A binder for this site on a Sel1 repeat-containing protein from Bacteroidota faced a mixed chemical problem. The largely helical surface interspersed aromatic rings with acidic and basic side chains, so covering nonpolar area also meant accommodating nearby charges that would otherwise be solvated by water.

Target sequence: MFRLGYHLAFETKPKKKDWVDIFNLWSCAASGGHKRAQFYLATCYDQGLETEKNVEEAYKWFLKAANQGHMESQYNIGFFYFKGEVVKQNYKKAVHWYTLAATNGDTEAQRDLGYCYHYGLGVTIDDVKAVYWYKRAASKNDPKALYNLGLCYKNGHGVRQSNKWAKHYFDKAVALGHKQAAKELKAVV

Starting design, a 91-residue minibinder: MPRKQFGPDDDNDENSSRNQILELIFVFMQWIIEFADDLEEDAEDDDDDGDDIQEIVDFIRRILEAIIEFLEKNFLKGNPVLRASYQELLN

The two are predicted to dock like this:
């Protein structure tokens, strides 16, 4: 059921009526415990794709997938707690879910976990850990992680201050379309 | 940053414990390069030991180049983004 829905959705050109079948296939697979189906069903509810938008239902299905170790769903649950959407804002819970996703290799979770360590959101400020997680995400060309690393070197946060390394990371972020990094690059020249 | 969105994913991919280990090694090697850069910068301020320190820095960089070449040949062919990040360490 899941694989047929995925094939119809992404490996063909589905018509409008086919999306009803895709949604039903994923709903069935999700109810059967398929974590990828739970993720895709949740994104349908979150964005109002083939169903009425329902962020509370999206949260429910993301949480089921996240509890099964689905990396992208773990990031999304962390983000729900970070923003206080559907649930009361809770940075400690956001950090918990981001740490699970980041350890599983999720690039955005690595970047956002680094952000939490830099600003002390749900954890004590630890710029050495912030730099560690930013470097993990930056090795995979995350533009925001590259930018935040550049700021760490510019200001000496968690690393020895270095305009050389700040320029290096800002230049990489600019090459990937990061506009604020372009402004910072001019300032360090 | 928005939540992870609807779209095709990479779950049939080469994401593995191996790629995460290579990410960890990348972070460690970058720390060593930064340490070498710091030694070189400090040596420019110390006339008595500058040449000896530069020899140490050059040796460290040669070792890192050899390690990167080994990783590129043997482990990084299937991960072009991480391979590019490793190659940029040499620049």
């Amino acid at each position: 059921m899941f694989r047929l829905g995925y094939h119809l959705a992404f490996e063909t050109k589905p018509k409008k009526k086919d999306w009803v079948d895709i949604f039903n296939l994923w709903s069935c697979a999700a109810s059967g415990g398929h974590k990828r189906a739970q993720f895709y069903l949740a994104t349908c509810y979150d964005q109002g794709l083939e169903t009425e938008k329902n962020v509370e239902e999206a949260y429910k299905w993301f949480l089921k997938a996240a509890n099964q170790g689905h990396m992208e769903s773990q990031y999304n649950i962390g983000f729900f707690y970070f923003k206080g959407e559907v649930v009361k804002q809770n940075y400690k819970k956001a950090v918990h879910w981001y740490t699970l996703a980041a350890t599983n290799g999720d690039t955005e979770a690595q970047r956002d976990l680094g952000y939490c360590y830099h600003y002390g959101l749900g954890v004590t400020i630890d710029d050495v850990k912030a730099v560690y997680w930013y470097k993990r995400a930056a090795s995979k060309n995350d533009p925001k992680a590259l930018y935040n690393l550049g700021l760490c070197y510019k200001n000496g946060h968690g690393v020895r201050q270095s305009n050389k390394w700040a320029k290096h990371y800002f230049d990489k972020a600019v090459a990937l379309g990061h506009k604020q990094a372009a402004k910072e690059l001019k300032a360090v020249v | 940053m928005p939540r992870k969105q609807f779209g095709p994913d990479d779950d049939n991919d080469e994401n593995s414990s191996r790629n995460q280990i290579l990410e960890l090694i990348f972070v460690f090697m970058q720390w060593i390069i930064e340490f070498a850069d710091d030694l070189e910068e400090d040596a420019e301020d110390d006339d008595d030991d500058g040449d000896d320190i530069q020899e140490i820095v050059d040796f460290i960089r040669r070792i890192l180049e050899a390690i990167i070449e080994f990783l590129e040949k043997n482990f990084l062919k299937g991960n072009p983004v991480l391979r590019a990040s490793y190659q940029e360490l040499l620049n």

All structures and changes in binding described here were computed, not measured. The binder met the target through its N-terminal loop and its first and third helices. Each round introduced a mutation into the current lead, initially the starting design, and was judged against that lead.

In round 1, where E34F was made, the binder's predicted affinity fell sharply. Binder E34, in helix 1, had formed a salt bridge with target K135 and a hydrogen bond with target Y153, while resting against Y153 and W165. The variant could not be placed reliably on the target, so its contacts were unknown. Phenylalanine might seem suited to aromatic neighbours, but it could supply neither polar interaction and may also have been too bulky.

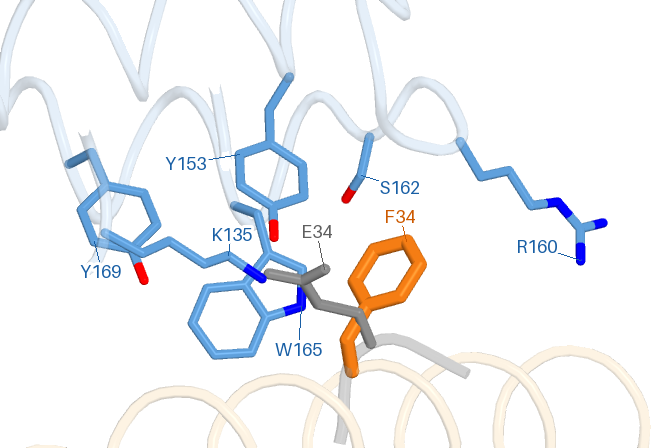
Close-up of E34F near target K135, Y153, W165 and Y169, with the old side chain in gray, the new one in orange and target residues in blue. Here and below, any dashes link polar atoms that lie close in one sampled model; the description keeps to bonds found in a majority of the models.

In round 2, the computed effect of E34Q on affinity was detrimental. Glutamine kept roughly the size and reach of glutamate but lacked its charge. It hydrogen-bonded to target W165, while the links to K135 and Y153 disappeared. This conservative exchange suggested that the carboxylate itself mattered at binder position 34.

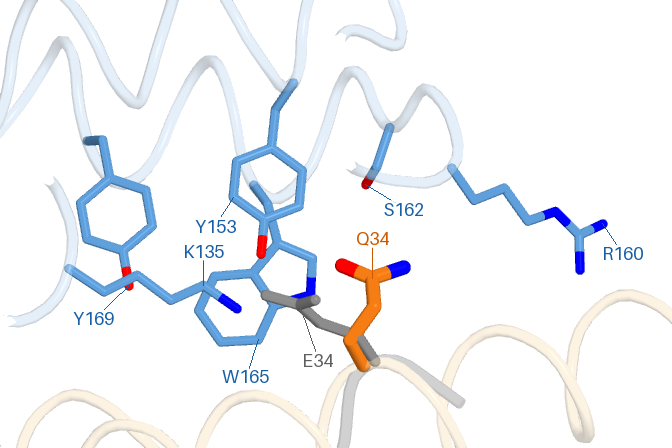
Close-up of E34Q with target K135, Y153, W165 and Y169.

With E23V, in round 3, the complex was predicted to be much less stable. Binder E23, also in helix 1, had lain against target R136 and K140 and formed salt bridges with both. No dependable binding geometry emerged for the variant. A short, uncharged valine would presumably have left this basic patch without a partner.

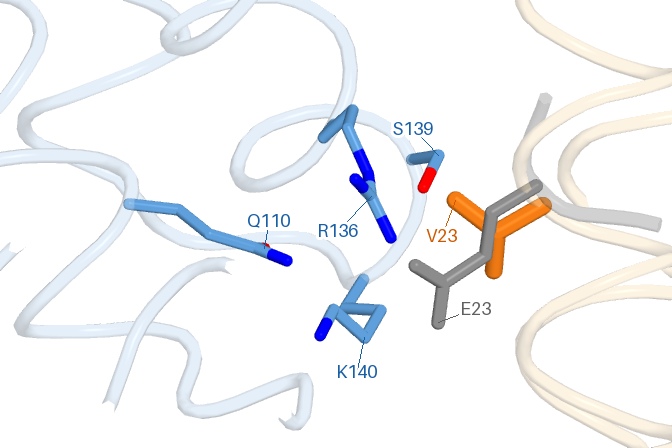
Close-up of E23V with target Q110, R136, S139 and K140.

Round 4 concerned F6P, which left predicted binding essentially unchanged. In the binder's N-terminal loop, F6 had nestled among target F10, W19, W26, Y40, T43, C44 and L49. Proline made a smaller footprint on target F39, Y40 and T43. Binder K4 also lost its packing against target E108, and binder G7 its backbone hydrogen bond to target Y40. The contacts did not explain why these losses were tolerated, and the mutation was not kept.

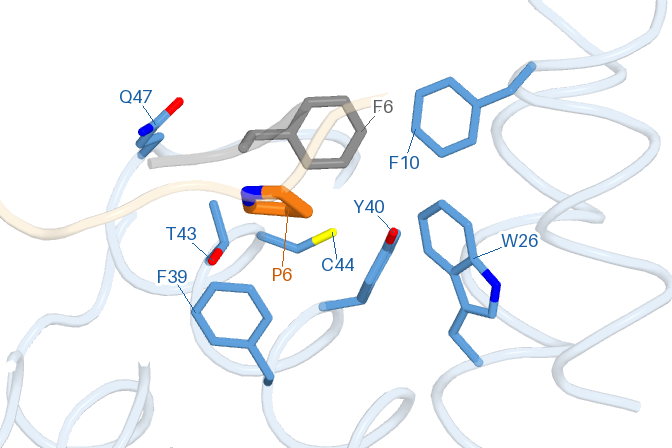
Close-up of F6P with target F10, W26, F39, Y40, T43 and C44.

For D37L, in round 5, predicted binding to the target was lower. Binder D37, in helix 1, had made a salt bridge with target K164 and a hydrogen bond with W165, whereas leucine only leaned on W165. Elsewhere, binder E34 and D38 gained hydrogen bonds to target Y169 and W165, respectively, and binder E41 paired with K164. Packing was lost between binder D11, V27 and E34 and target R36, Y132 and Y153, respectively. The gains apparently did not offset these losses and the removal of a polar group at position 37.

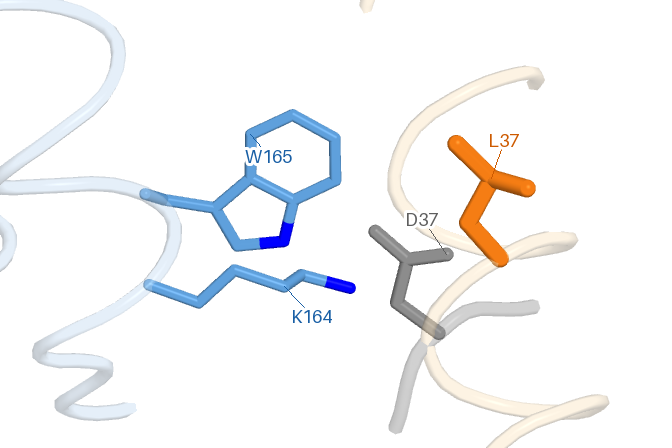
Close-up of D37L with target K164 and W165.

In round 6, where M1F was made, modelled affinity was preserved. The binder's N-terminal methionine had only grazed target F79, and phenylalanine brushed F79 and K144 just as lightly, while binder F6 lost contact with target C44. The position was probably too peripheral for an aromatic ring to contribute, and methionine was retained.

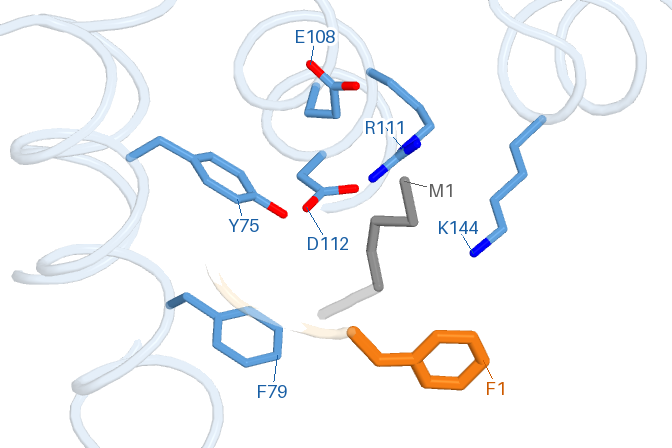
Close-up of M1F with target Y75, F79, E108 and K144.

In round 7, no appreciable effect on affinity was predicted for D42A. Alanine removed the salt bridge between this helix 1 position and target R160 and made no persistent contact of its own, while binder Q30 came to touch target W165. The ion pair may have been dispensable because binder D38 also engaged R160, or because it was largely exposed to water. The current lead stayed as it was.

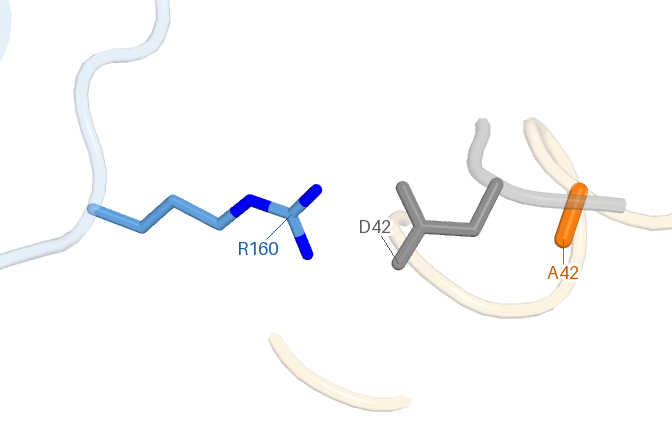
Close-up of D42A with target R160.

With E23D, in round 8, the modelled complex was far less stable. Aspartate kept the packing and salt bridge with target K140 but no longer engaged R136, and binder F6 lost contact with target C44. The charge was conserved and the side chain was only one methylene shorter. Taken with E23V, this implied that position 23 needed both a negative charge and enough length to reach R136.

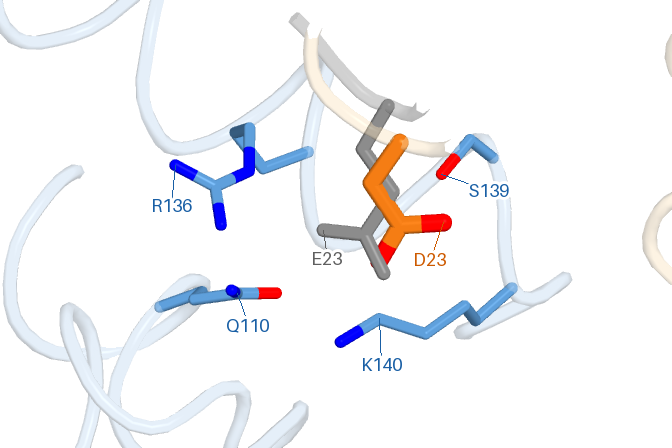
Close-up of E23D with target Q110, R136, S139 and K140.

Round 9 concerned E88R, which hurt predicted binding. Binder E88, in helix 3, had lain alongside target K172 and formed a salt bridge with it, whereas arginine found no lasting partner. Reversing the charge removed an attraction and may have added repulsion, although this mutation alone could not separate the two effects.

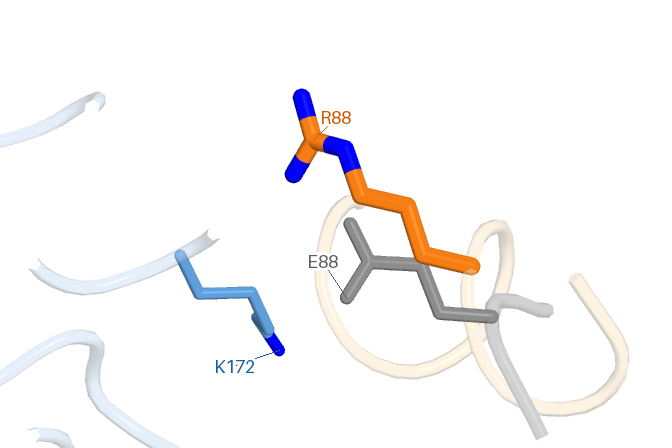
Close-up of E88R with target K172.

For E34V, in round 10, computed binding was much lower. The variant had no trustworthy placement on the target. Valine could not reproduce the salt bridge to target K135 or the hydrogen bond to Y153, and its branched side chain is less favourable in a helix. Since small and large hydrophobic residues both fared poorly, bulk alone was unlikely to account for the earlier result with phenylalanine.

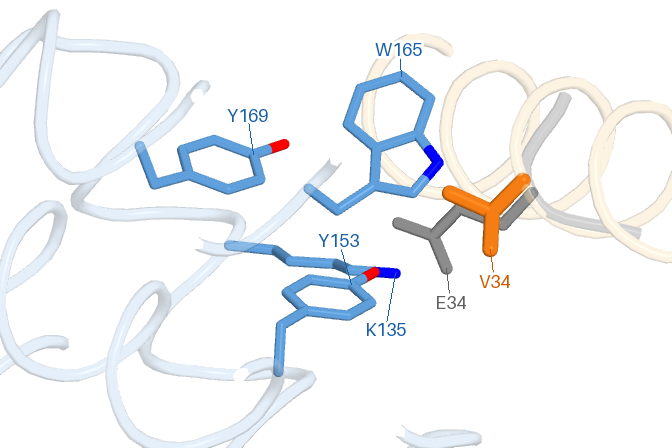
Close-up of E34V with target K135, Y153, W165 and Y169.

In round 11, where F6Y was made, the binder's expected affinity held level. Tyrosine stayed against target F10, W19, W26 and L49 but gave up Y40, T43 and C44, and its hydroxyl gained no hydrogen bond. As with proline, a reduced set of contacts sufficed, suggesting that this loop position did not require an exact fit. Phenylalanine was retained.

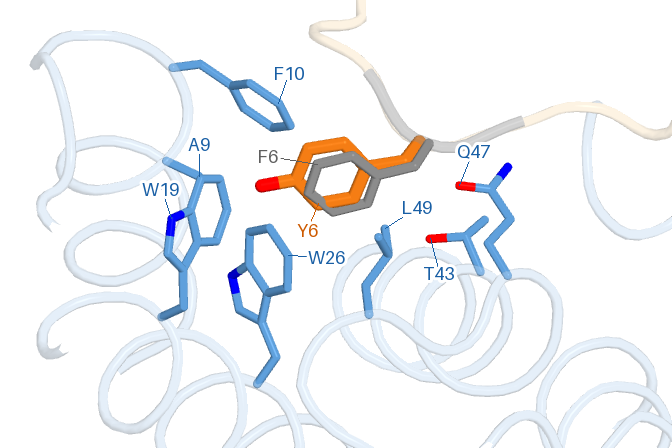
Close-up of F6Y with target F10, W19, W26, T43 and L49.

In round 12, the predicted effect of D37S on affinity was beneficial. Serine replaced the salt bridge to target K164 with a hydrogen bond and sat against W165. Binder E34 and D38 gained hydrogen bonds to target Y169 and W165, respectively. Meanwhile, binder D38 lost its salt bridge to target R160, and binder Q30 and V81 lost contact with target K135 and N141, respectively.

The same E34 and D38 hydrogen bonds had appeared with D37L, so they could not alone explain the gain. More plausibly, serine was small enough to fit beside the tryptophan yet, unlike leucine, could still bond to the lysine. The D37S design became the current lead.

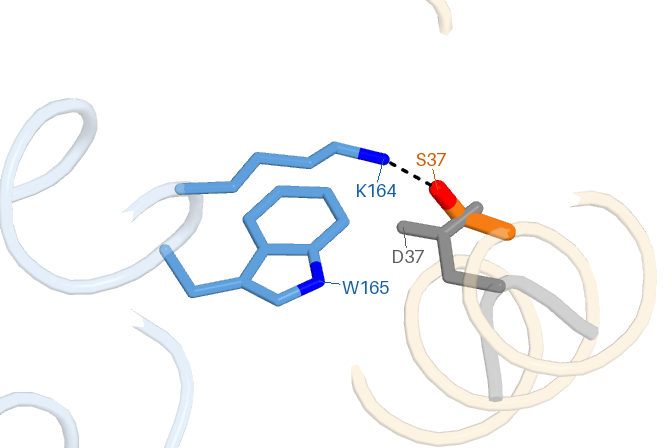
Close-up of D37S with target K164 and W165.

With E23D, introduced into the new lead in round 13, the complex was again predicted to be much less stable. Here binder E23 had hydrogen-bonded to target Q110 as well as bridging R136 and K140, and aspartate held only K140. Binder W31 gained contact with target K135, while binder E34 lost its packing on target Y153. The recurrence in a different background strengthened the inference that reach mattered.

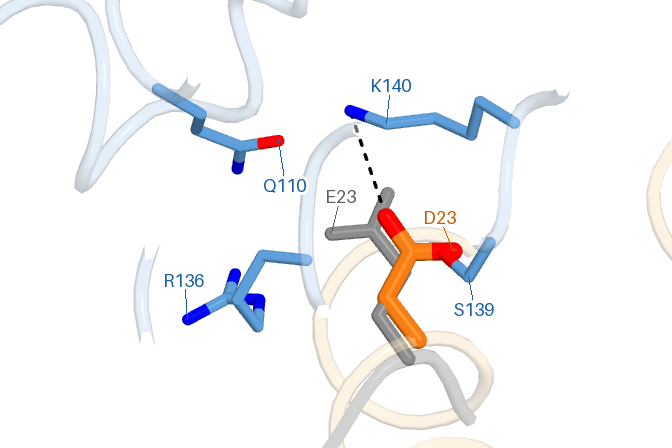
Close-up of E23D with target Q110, R136, S139 and K140.

Round 14 concerned E34N, which severely weakened predicted binding. In the current lead, binder E34 had paired with target K135, hydrogen-bonded to Y153 and Y169, and rested on Y153 and W165. The asparagine variant yielded no reliable complex. Being both neutral and shorter, it probably lacked the charge and the reach for this network, consistent with the milder penalty for glutamine, which kept the length.

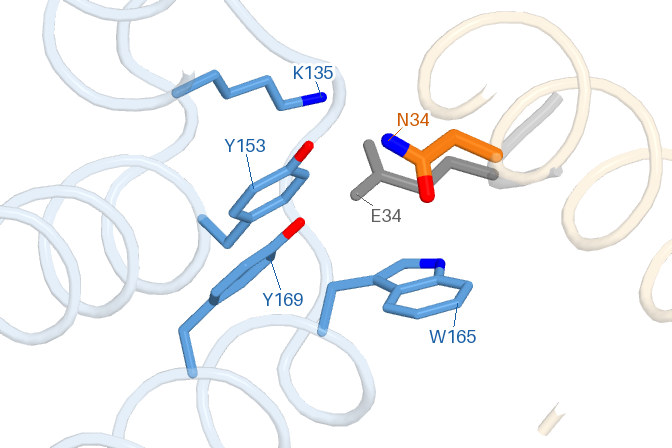
Close-up of E34N, laid onto the earlier design's pose, with target K135, Y153, W165 and Y169.

For D38F, in round 15, modelled binding to the target was higher. In the current lead, this helix 1 aspartate had contributed only a hydrogen bond to target W165. Phenylalanine instead lay against target R160, S162 and W165. Binder I33 also regained contact with W165, and binder S37 formed a hydrogen bond to it. An aromatic ring can associate favourably with both tryptophan and arginine, and the added burial likely outweighed the lost hydrogen bond. The mutation was carried forward alongside D37S.

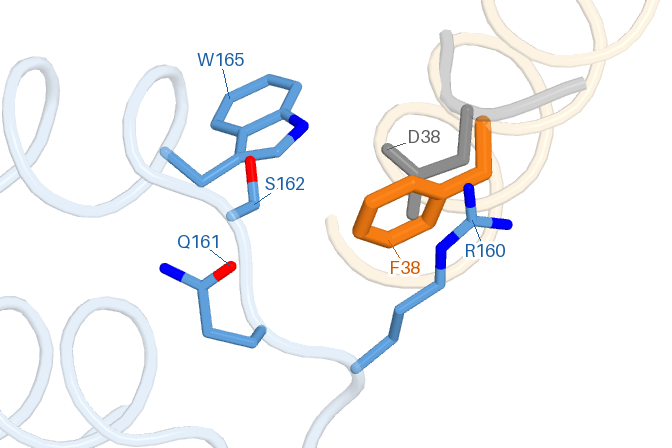
Close-up of D38F with target R160, Q161, S162 and W165.

In round 16, where R3K was made, computed affinity stayed about the same. Binder R3, in the N-terminal loop, had formed salt bridges with target D46 and E85 and lain against N76, F79 and F80. Lysine preserved all of these and added packing against D46. Either long, positively charged side chain appeared adequate, and arginine was retained.

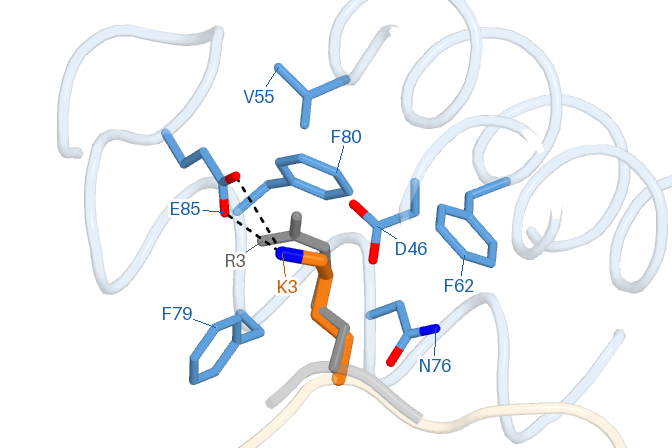
Close-up of R3K with target D46, N76, F79, F80 and E85.

The best design overall carried D37S+D38F. It was predicted to bind far better than the starting design, and its interface was modelled with confidence.

Final sequence: MPRKQFGPDDDNDENSSRNQILELIFVFMQWIIEFASFLEEDAEDDDDDGDDIQEIVDFIRRILEAIIEFLEKNFLKGNPVLRASYQELLN

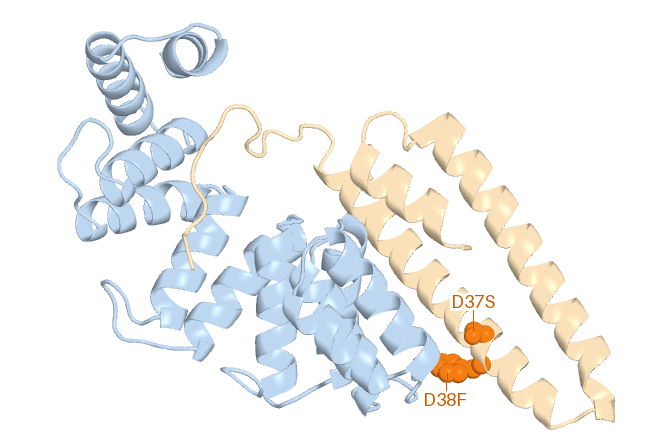
The whole final complex, with the target in pale blue, the binder in pale orange and the side chains that differ from the start as orange spheres.

Taken together, the predictions favoured glutamate at binder positions 23 and 34, the most sensitive sites tested. E23 reached target Q110, R136 and K140, while E34 linked target K135, Y153 and Y169. Shortening the former, or replacing either with an uncharged residue, was disfavoured. Glutamate was also preferred to arginine at position 88, opposite target K172.

Not every acid near a basic residue was needed, however. Around target W165, the predictions favoured a small hydrogen-bonding serine at binder position 37 and an aromatic ring at 38, the latter tested only alongside S37. Binder positions 1, 6 and 42 tolerated the substitutions tried, as did position 3 when its positive charge was kept. The modelled target thus called for long acidic side chains at its R136 and K135 sites and close packing around W165, while hydrophobic residues at binder positions 23, 34 and 37 and a positive charge at 88 were best avoided.